Substitutions in a nanobody against a Halorubellus DUF7344 protein

A proline in an exposed loop marks this site on the DUF7344 domain-containing protein of Halorubellus sp. JP-L1. Alanines and a valine share its loop, and charged residues lie on and near the neighboring strands. All structures and outcomes here come from a structural model, so they are plausible predictions that no experiment has checked.

Target sequence: MAVDLGESERYRLLADSTRRAVLTVLDDTAAPVALQSLARDAAAARYSSGDPPDEVVEQTTVALHHNHLPRLADAGLVEYDRDRKRVVDCSNEIAVL

Starting nanobody: EVQLVESGGGLVQAGGSLRLSCAASGSISSIDVMGWYRQAPGKQRVVVASIFSDGDTYYSNSVKGRFTISRDNAKNTVYLQMNSLKPEDTAVYYCWLRTSGNREYWGQGTQVTVSS

Predicted structure:
Amino acid sequence: MAVDLGESERYRLLADSTRRAVLTVLDDTAAPVALQSLARDAAAARYSSGDPPDEVVEQTTVALHHNHLPRLADAGLVEYDRDRKRVVDCSNEIAVL
Amino acid sequence: EVQLVESGGGLVQAGGSLRLSCAASGSISSIDVMGWYRQAPGKQRVVVASIFSDGDTYYSNSVKGRFTISRDNAKNTVYLQMNSLKPEDTAVYYCWLRTSGNREYWGQGTQVTVSS
């Protein structure tokens, strides 16, 4: 089923730098993908060295689990399994944001 | 190098069944997850089903209750039992896996055509 985001909701989804990073990673990664792997890749995307400190990865993991992935799921862009901590499906609309 | 070879596709009437197989060969480390994607004519590739190393499974909503994924770890093979097939299931079905080293591998695809 296609996602039909309004322009205001699209803007709000793209306003956060961590959320933009995770969307970029999901565009390049086949689902399913584990939360921890996604958090590491999203944190790395925000650091020029590509090797973020473990504390930054942990902070990113918490932010993805409690905020960003639920918000992306509410928007219909991902299917997030909270219990197993996996993104199990992604909308093809991620590529066009 | 890992190779994935799908088999079991074909032409079937609506309401029928098919079983797809996908064997992984080559230099294989631990396999984290295996699964199936499909691509219908003129559409993008979408997930169908996944099976994880702990035996946990995922199914897209369009196939829940009709398709069953399973794996044989000794043979590095994943299966997709497709029952109650509908014309909208017509697609090229791709086997896919990710290793514990975060490497992804894809098969060349097998055609499934469901006639009304």
């Amino acid at each position: 089923m296609a996602v039909d985001l309004g322009e205001s909701e699209r803007y709000r989804l793209l306003a956060d730098s961590t959320r933009r990073a995770v969307l970029t990673v999901l565009d390049d990664t086949a689902a399913p993908v584990a939360l921890q792997s996604l958090a590491r890749d999203a944190a790395a995307a925000r650091y020029s060295s590509g090797d973020p400190p473990d504390e930054v990865v942990e902070q990113t993991t918490v932010a993805l689990h409690h905020n960003h992935l639920p918000r992306l799921a509410d928007a219909g862009l991902v299917e997030y399994d909270r219990d197993r901590k996996r993104v199990v499906d992604c909308s093809n609309e991620i590529a066009v944001l | 190098e890992v190779q994935l070879v799908e088999s079991g596709g074909g032409l079937v009437q609506a309401g029928g069944s098919l079983r797809l197989s996908c064997a992984a060969s080559g230099s294989i480390s631990s396999i984290d997850v295996m699964g199936w994607y499909r691509q219908a004519p003129g559409k993008q590739r979408v997930v169908v089903a996944s099976i994880f190393s702990d035996g946990d499974t995922y199914y897209s909503n369009s196939v829940k209750g009709r398709f069953t994924i399973s794996r044989d770890n000794a043979k590095n093979t994943v299966y997709l039992q497709m029952n109650s097939l509908k014309p909208e299931d017509t697609a090229v079905y791709y086997c896919w896996l990710r290793t514990s080293g975060n490497r992804e591998y894809w098969g060349q695809g097998t055609q499934v055509t469901v006639s009304s």

Numbering is sequential along each chain and follows no antibody scheme. The proline is the target's Pro32. Each variant is compared with the baseline, the best design so far, which is initially the starting nanobody.

1. Problem: The binder's Trp96, in CDR3, rests against the target's Ala30, Ala31 and Pro32. What does W96M do? Solution: It is predicted to be harmless, and the baseline stays. Methionine only grazes Ala30. Elsewhere, binder Asp56 and Asn102 gain packing on target Arg86 and Asp41, while binder Gln44 and Val47 lose theirs on target Asn92 and Asp89. These shifts may balance out.

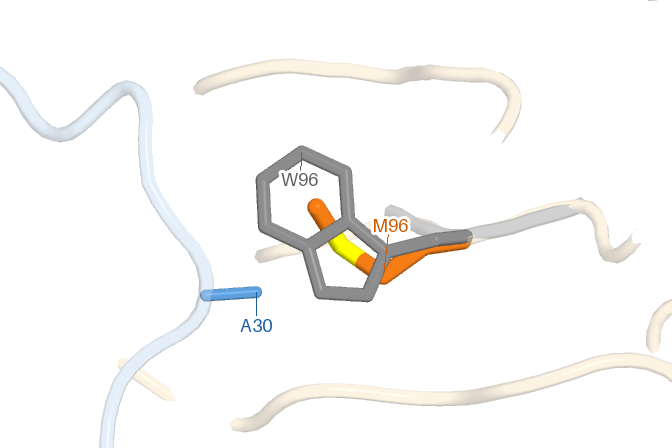
W96M beside Ala30, with the old binder laid onto the new pose, the old side chain gray, the new one orange and target residues blue. Here and below, any dashes link polar atoms that lie close in one sampled model; the text follows the consensus of the predictions, so the two can differ.

2. Problem: Arg98, in the binder's CDR3, hydrogen-bonds to the target backbone at Ala30 and Pro32. How does R98E fare? Solution: It ranks far worse and is dropped. The model cannot place the variant reliably. Arginine donates hydrogen bonds to backbone carbonyls, which glutamate cannot ordinarily do, so the loop probably loses an anchor.

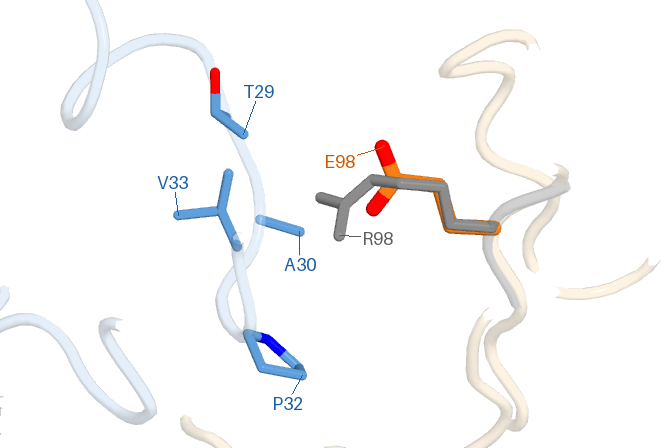
R98E laid onto the earlier pose, with target Thr29, Ala30, Pro32 and Val33.

3. Problem: The binder's Phe52, in CDR2, lies against target Pro32 and Arg86. What follows from F52L? Solution: The substitution is predicted to be very harmful and is discarded. No dependable binding arrangement emerges. Leucine is hydrophobic too, but it lacks the flat aromatic face that likely suits both a proline ring and an arginine.

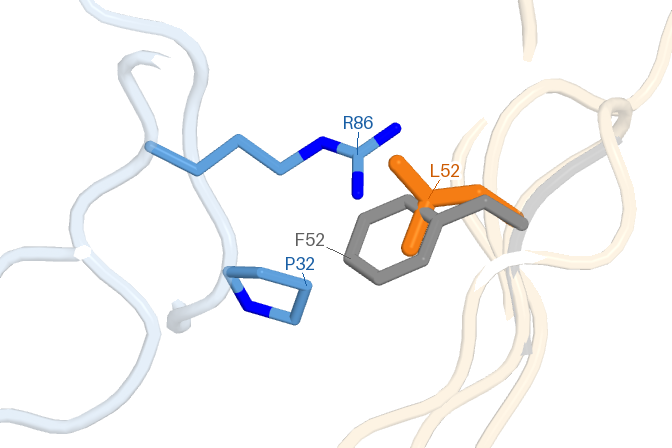
F52L superimposed on the earlier pose, near target Pro32 and Arg86.

4. Problem: Ser50, a small residue in the binder's CDR2, touches target Pro32. What is the effect of S50M? Solution: It is predicted to destabilize the complex severely, so serine stays. The variant's position on the target becomes uncertain, perhaps because methionine needs more room than the proline leaves.

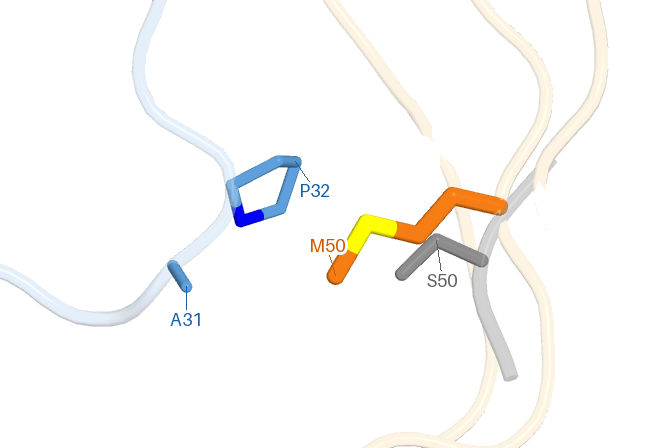
S50M with the target's Ala31 and Pro32.

5. Problem: In CDR2, the binder's Asp54 forms a salt bridge with target Arg86. How does D54G compare? Solution: It ranks about level, and the baseline is unchanged. Glycine makes no lasting contact with the target. The bridge seems dispensable in this design, possibly because binder Asp56 also pairs with Arg86.

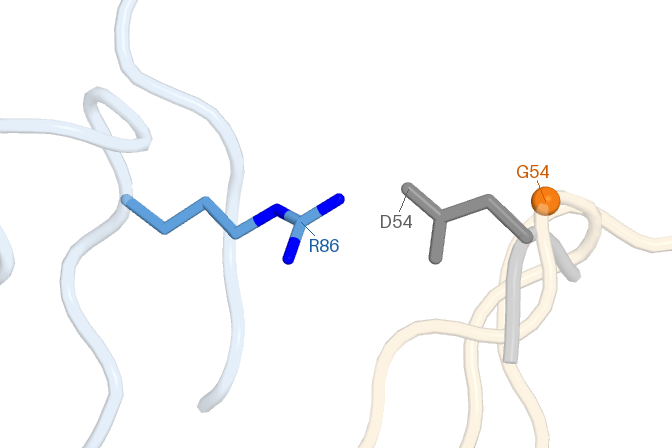
D54G and the target's Arg86.

6. Problem: What happens when S50E puts an acid in place of the binder's serine against target Pro32? Solution: The variant ranks far worse and is set aside. It finds no convincing fit. Like methionine, glutamate is probably too large, and burying its charge beside a proline could add to the cost.

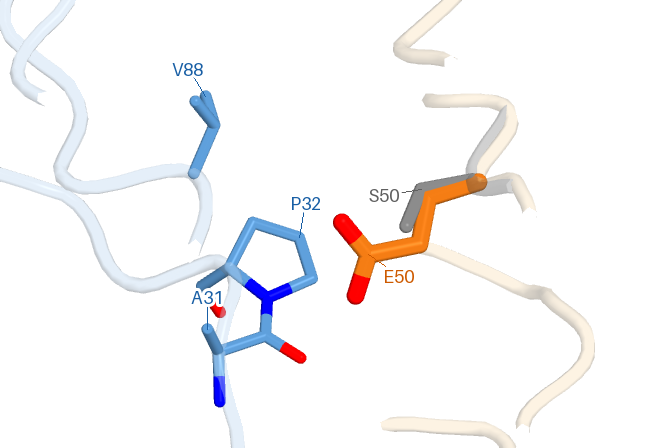
S50E overlaid on the earlier pose, with target Ala31, Pro32 and Val88.

7. Problem: S50L gives the same binder position, next to target Pro32, a branched hydrophobic side chain. What results? Solution: Leucine is predicted to be very harmful, and the baseline holds. Again the docking is unreliable. Three larger residues of differing chemistry share this outcome, which points to size as the limit.

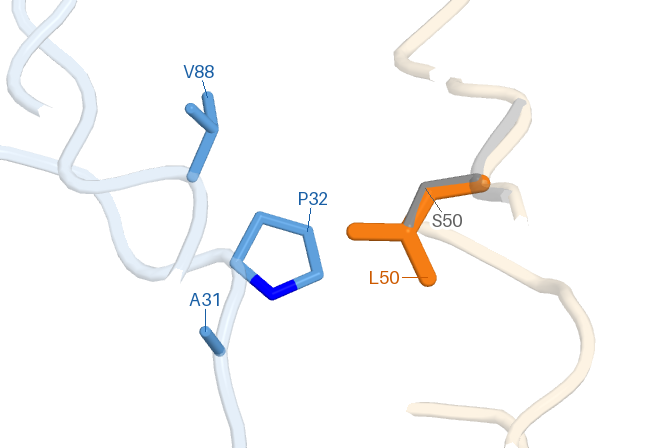
S50L laid onto the earlier pose, beside target Ala31, Pro32 and Val88.

8. Problem: The binder's Tyr58, in CDR2, hydrogen-bonds to target Glu79 and leans on Val88. What does Y58R do? Solution: It is predicted to destabilize the complex greatly and is not kept. The model settles on no trustworthy arrangement. Although arginine could pair with nearby acids, it probably cannot replace a rigid ring that both packs and positions a hydroxyl.

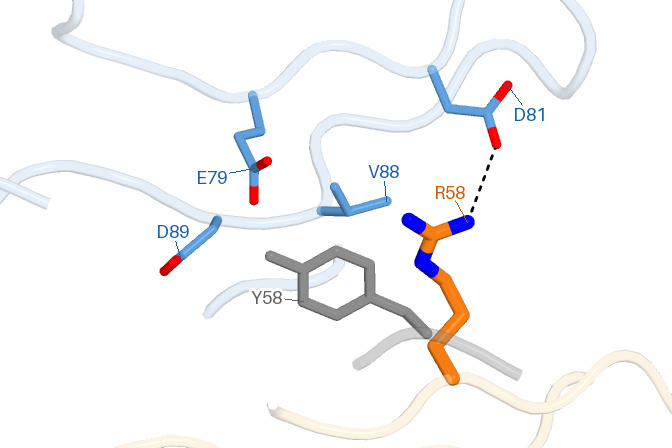
Y58R among the target's Glu79, Asp81, Val88 and Asp89.

9. Problem: Glu104, in the binder's CDR3, contacts target Ala30 and hydrogen-bonds to its backbone. How does E104V rank? Solution: It ranks better and becomes the baseline. Valine only brushes Thr29 and Ala30. Binder Arg98 gains a hydrogen bond to target Thr29, while binder Gln44 loses its bond to target Asn92. With so little direct contact, the benefit may come from removing a charge beside the uncharged loop of an acidic target.

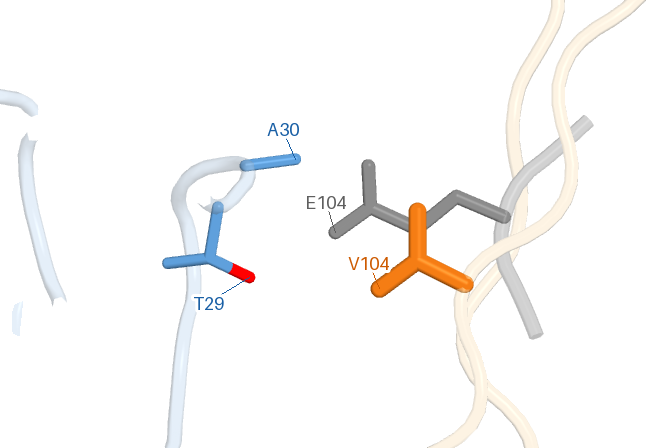
E104V next to target Thr29 and Ala30.

10. Problem: What comes of F52W, which enlarges the binder's ring against target Pro32 and Arg86? Solution: It is predicted to stabilize the complex, making E104V+F52W the baseline. Tryptophan keeps both partners and also reaches target Val33 and Ala34. Broader aromatic coverage is the likely reason, consistent with the result for leucine. Binder Asn102 gains a hydrogen bond to the backbone of target Ser37, though binder Arg98 loses its bond to Thr29. The binder's Asp56 now sits close to a like charge, target Asp81.

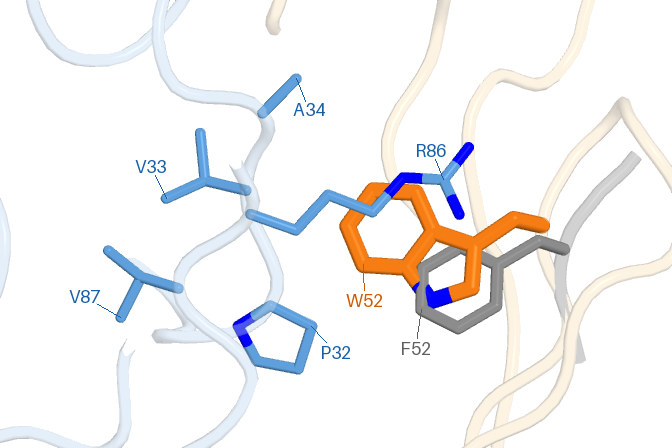
F52W with target Pro32, Val33, Ala34, Arg86 and Val87.

11. Problem: The binder's Asp54 still forms its salt bridge with target Arg86. How does D54Q perform in this baseline? Solution: It ranks worse, so aspartate remains. Glutamine hardly reaches Arg86. Binder Arg98 regains its bond to target Thr29, and the Asp56 clash of charges disappears, but so does the bond from binder Asn102 to target Ser37. The bridge may matter more now that Trp52 is present, since glycine was tolerated before that substitution.

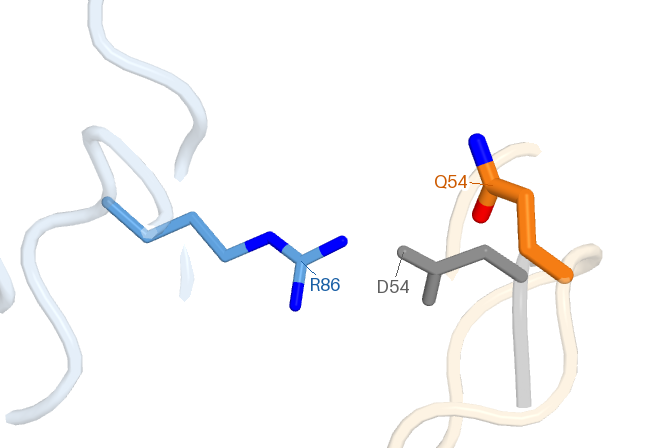
D54Q beside the target's Arg86.

12. Problem: Binder Tyr58 currently hydrogen-bonds to target Glu79 and packs against it and Val88. What is the outcome of Y58L? Solution: The substitution is predicted to be very harmful and is left behind. No credible placement is found. Taken with the arginine variant, this suggests that neither charge nor hydrophobicity alone replaces tyrosine's ring and hydroxyl.

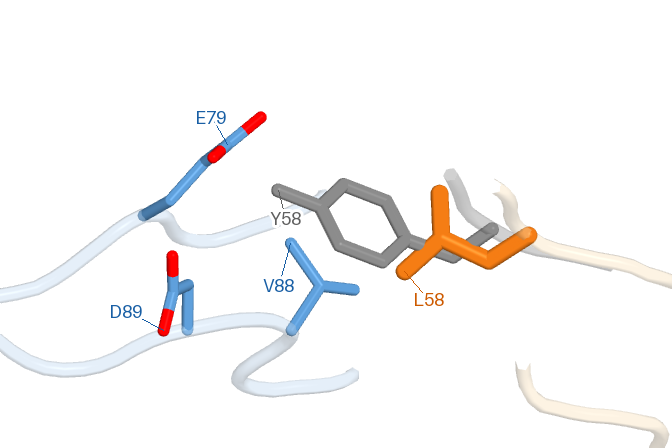
Y58L near target Glu79, Val88 and Asp89.

13. Problem: The binder's Val104 lightly touches target Thr29 and Ala30. What does V104I change? Solution: It is predicted to be harmless but no better, so valine stays. Isoleucine packs more fully on both residues. The extra contact earns nothing evident, supporting the idea that losing glutamate was what counted here.

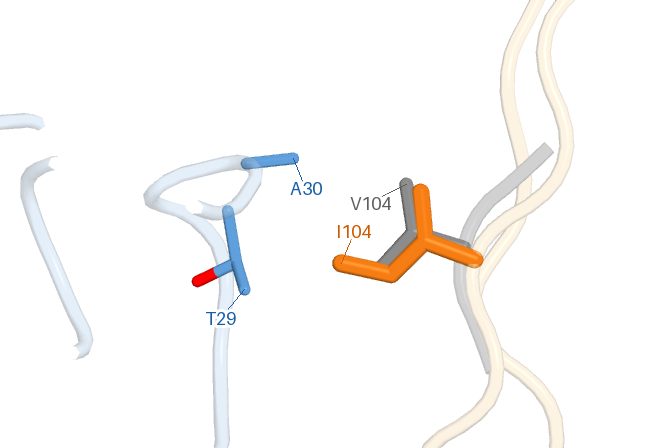
V104I with the target's Thr29 and Ala30.

14. Problem: D54T replaces the binder's salt-bridge partner for target Arg86 with a short polar residue. How does it fare? Solution: It is predicted to destabilize the complex and is not carried forward. Threonine hydrogen-bonds to Arg86, and binder Asp56 gains packing there. The other shifts match those with glutamine, including loss of the bond to target Ser37. In this baseline, a neutral hydrogen bond seems a poor substitute for the charge pair.

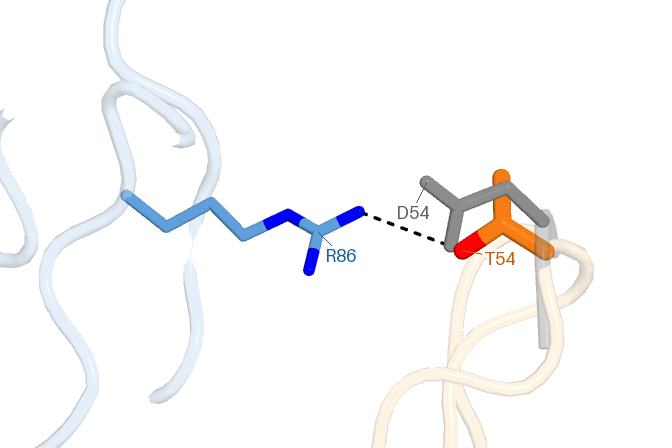
D54T and the target's Arg86.

15. Problem: Binder Arg98 bonds to the target backbone at Ala30 and Pro32 and now also rests on target Val33. What does R98S do? Solution: The variant ranks far worse, and arginine is retained. Its binding arrangement is unresolved. Serine can donate a hydrogen bond but is probably too short to reach those carbonyls.

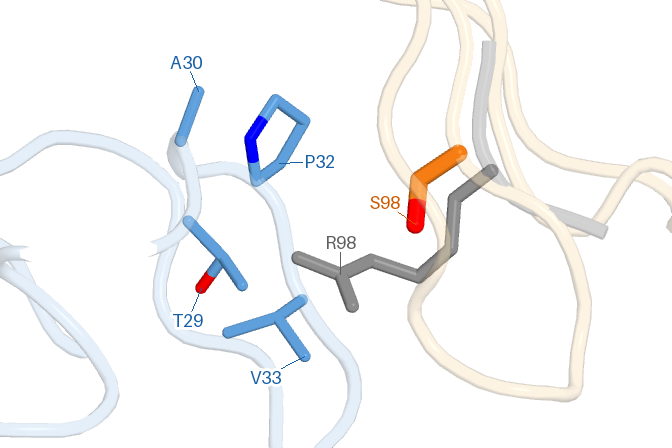
R98S superimposed on the earlier pose, with target Thr29, Ala30, Pro32 and Val33.

16. Problem: R98G removes the binder side chain that meets target Ala30, Pro32 and Val33. What follows? Solution: Glycine is predicted to be very harmful, leaving the baseline as it is. The model again cannot position the nanobody with confidence. Since both neutral replacements fare as poorly as glutamate, the likely cause is the loss of arginine's reach and donor groups, beyond any charge repulsion.

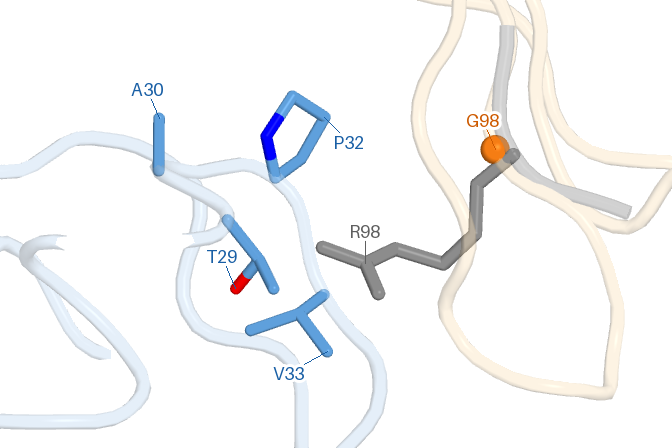
R98G overlaid on the earlier pose, near target Thr29, Ala30, Pro32 and Val33.

17. Problem: The binder's Asp56, in CDR2, forms salt bridges with target Arg84 and Arg86, packs on Arg84 and lies near Asp81. What is the effect of D56I? Solution: It is predicted to be helpful and joins the baseline. Isoleucine gives up the bridges but still packs on Arg84. Binder Tyr58 leaves target Glu79, packs on Asp81 and hydrogen-bonds to Asp81 and Arg86, while binder Tyr37 loses its packing on target Ala30. Relief of repulsion, together with the new tyrosine contacts, probably outweighs the lost bridges.

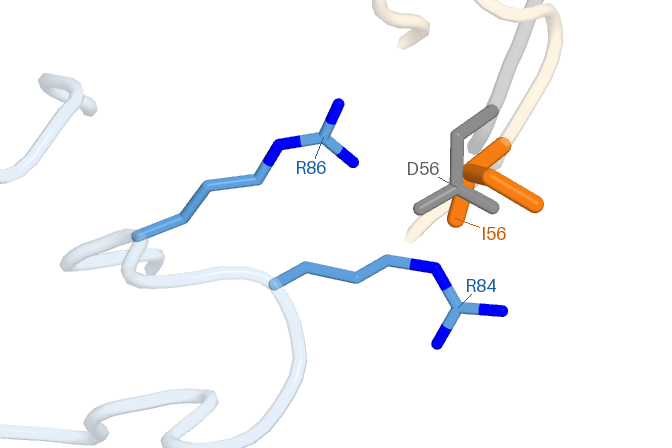
D56I beside target Arg84 and Arg86.

The best design overall is E104V+F52W+D56I. It ranks far better than the starting nanobody, although its predicted interface carries only moderate confidence.

Final sequence: EVQLVESGGGLVQAGGSLRLSCAASGSISSIDVMGWYRQAPGKQRVVVASIWSDGITYYSNSVKGRFTISRDNAKNTVYLQMNSLKPEDTAVYYCWLRTSGNRVYWGQGTQVTVSS

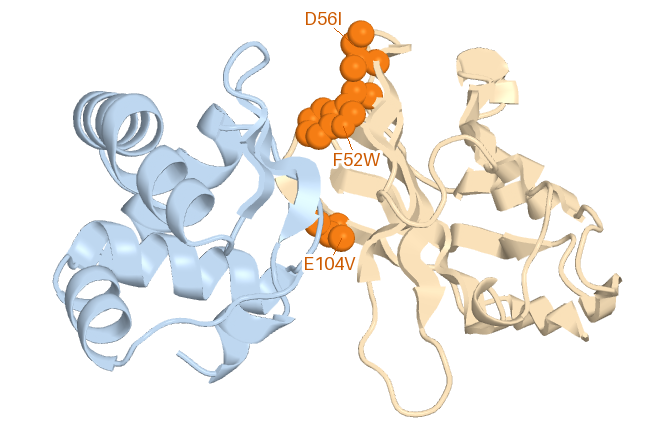
The whole final complex, with the target pale blue, the binder pale orange and the side chains that differ from the start as orange spheres.

The predictions favor a binder that encloses the target's Pro32 loop and also engages the strand residues around Arg86. Binder positions 52, 58 and 98 appear to carry the interface. Position 52 wants a broad aromatic ring, with tryptophan the best tested. Position 58 wants tyrosine, which packs on target Val88 and bonds to nearby charged residues. Position 98 wants arginine to reach the loop's backbone. Beside the proline, position 50 should stay small.

At the edges, the model prefers isoleucine to aspartate at binder position 56, and valine or isoleucine to glutamate at 104. With Trp52 present, it favors Asp54 opposite target Arg86 over glutamine or threonine. Position 96 tolerates methionine, at least in the starting design. The choices it disfavors are bulk at 50, loss of the ring at 52 or 58, replacement of Arg98, and an acid close to the target's Asp81 or Ala30.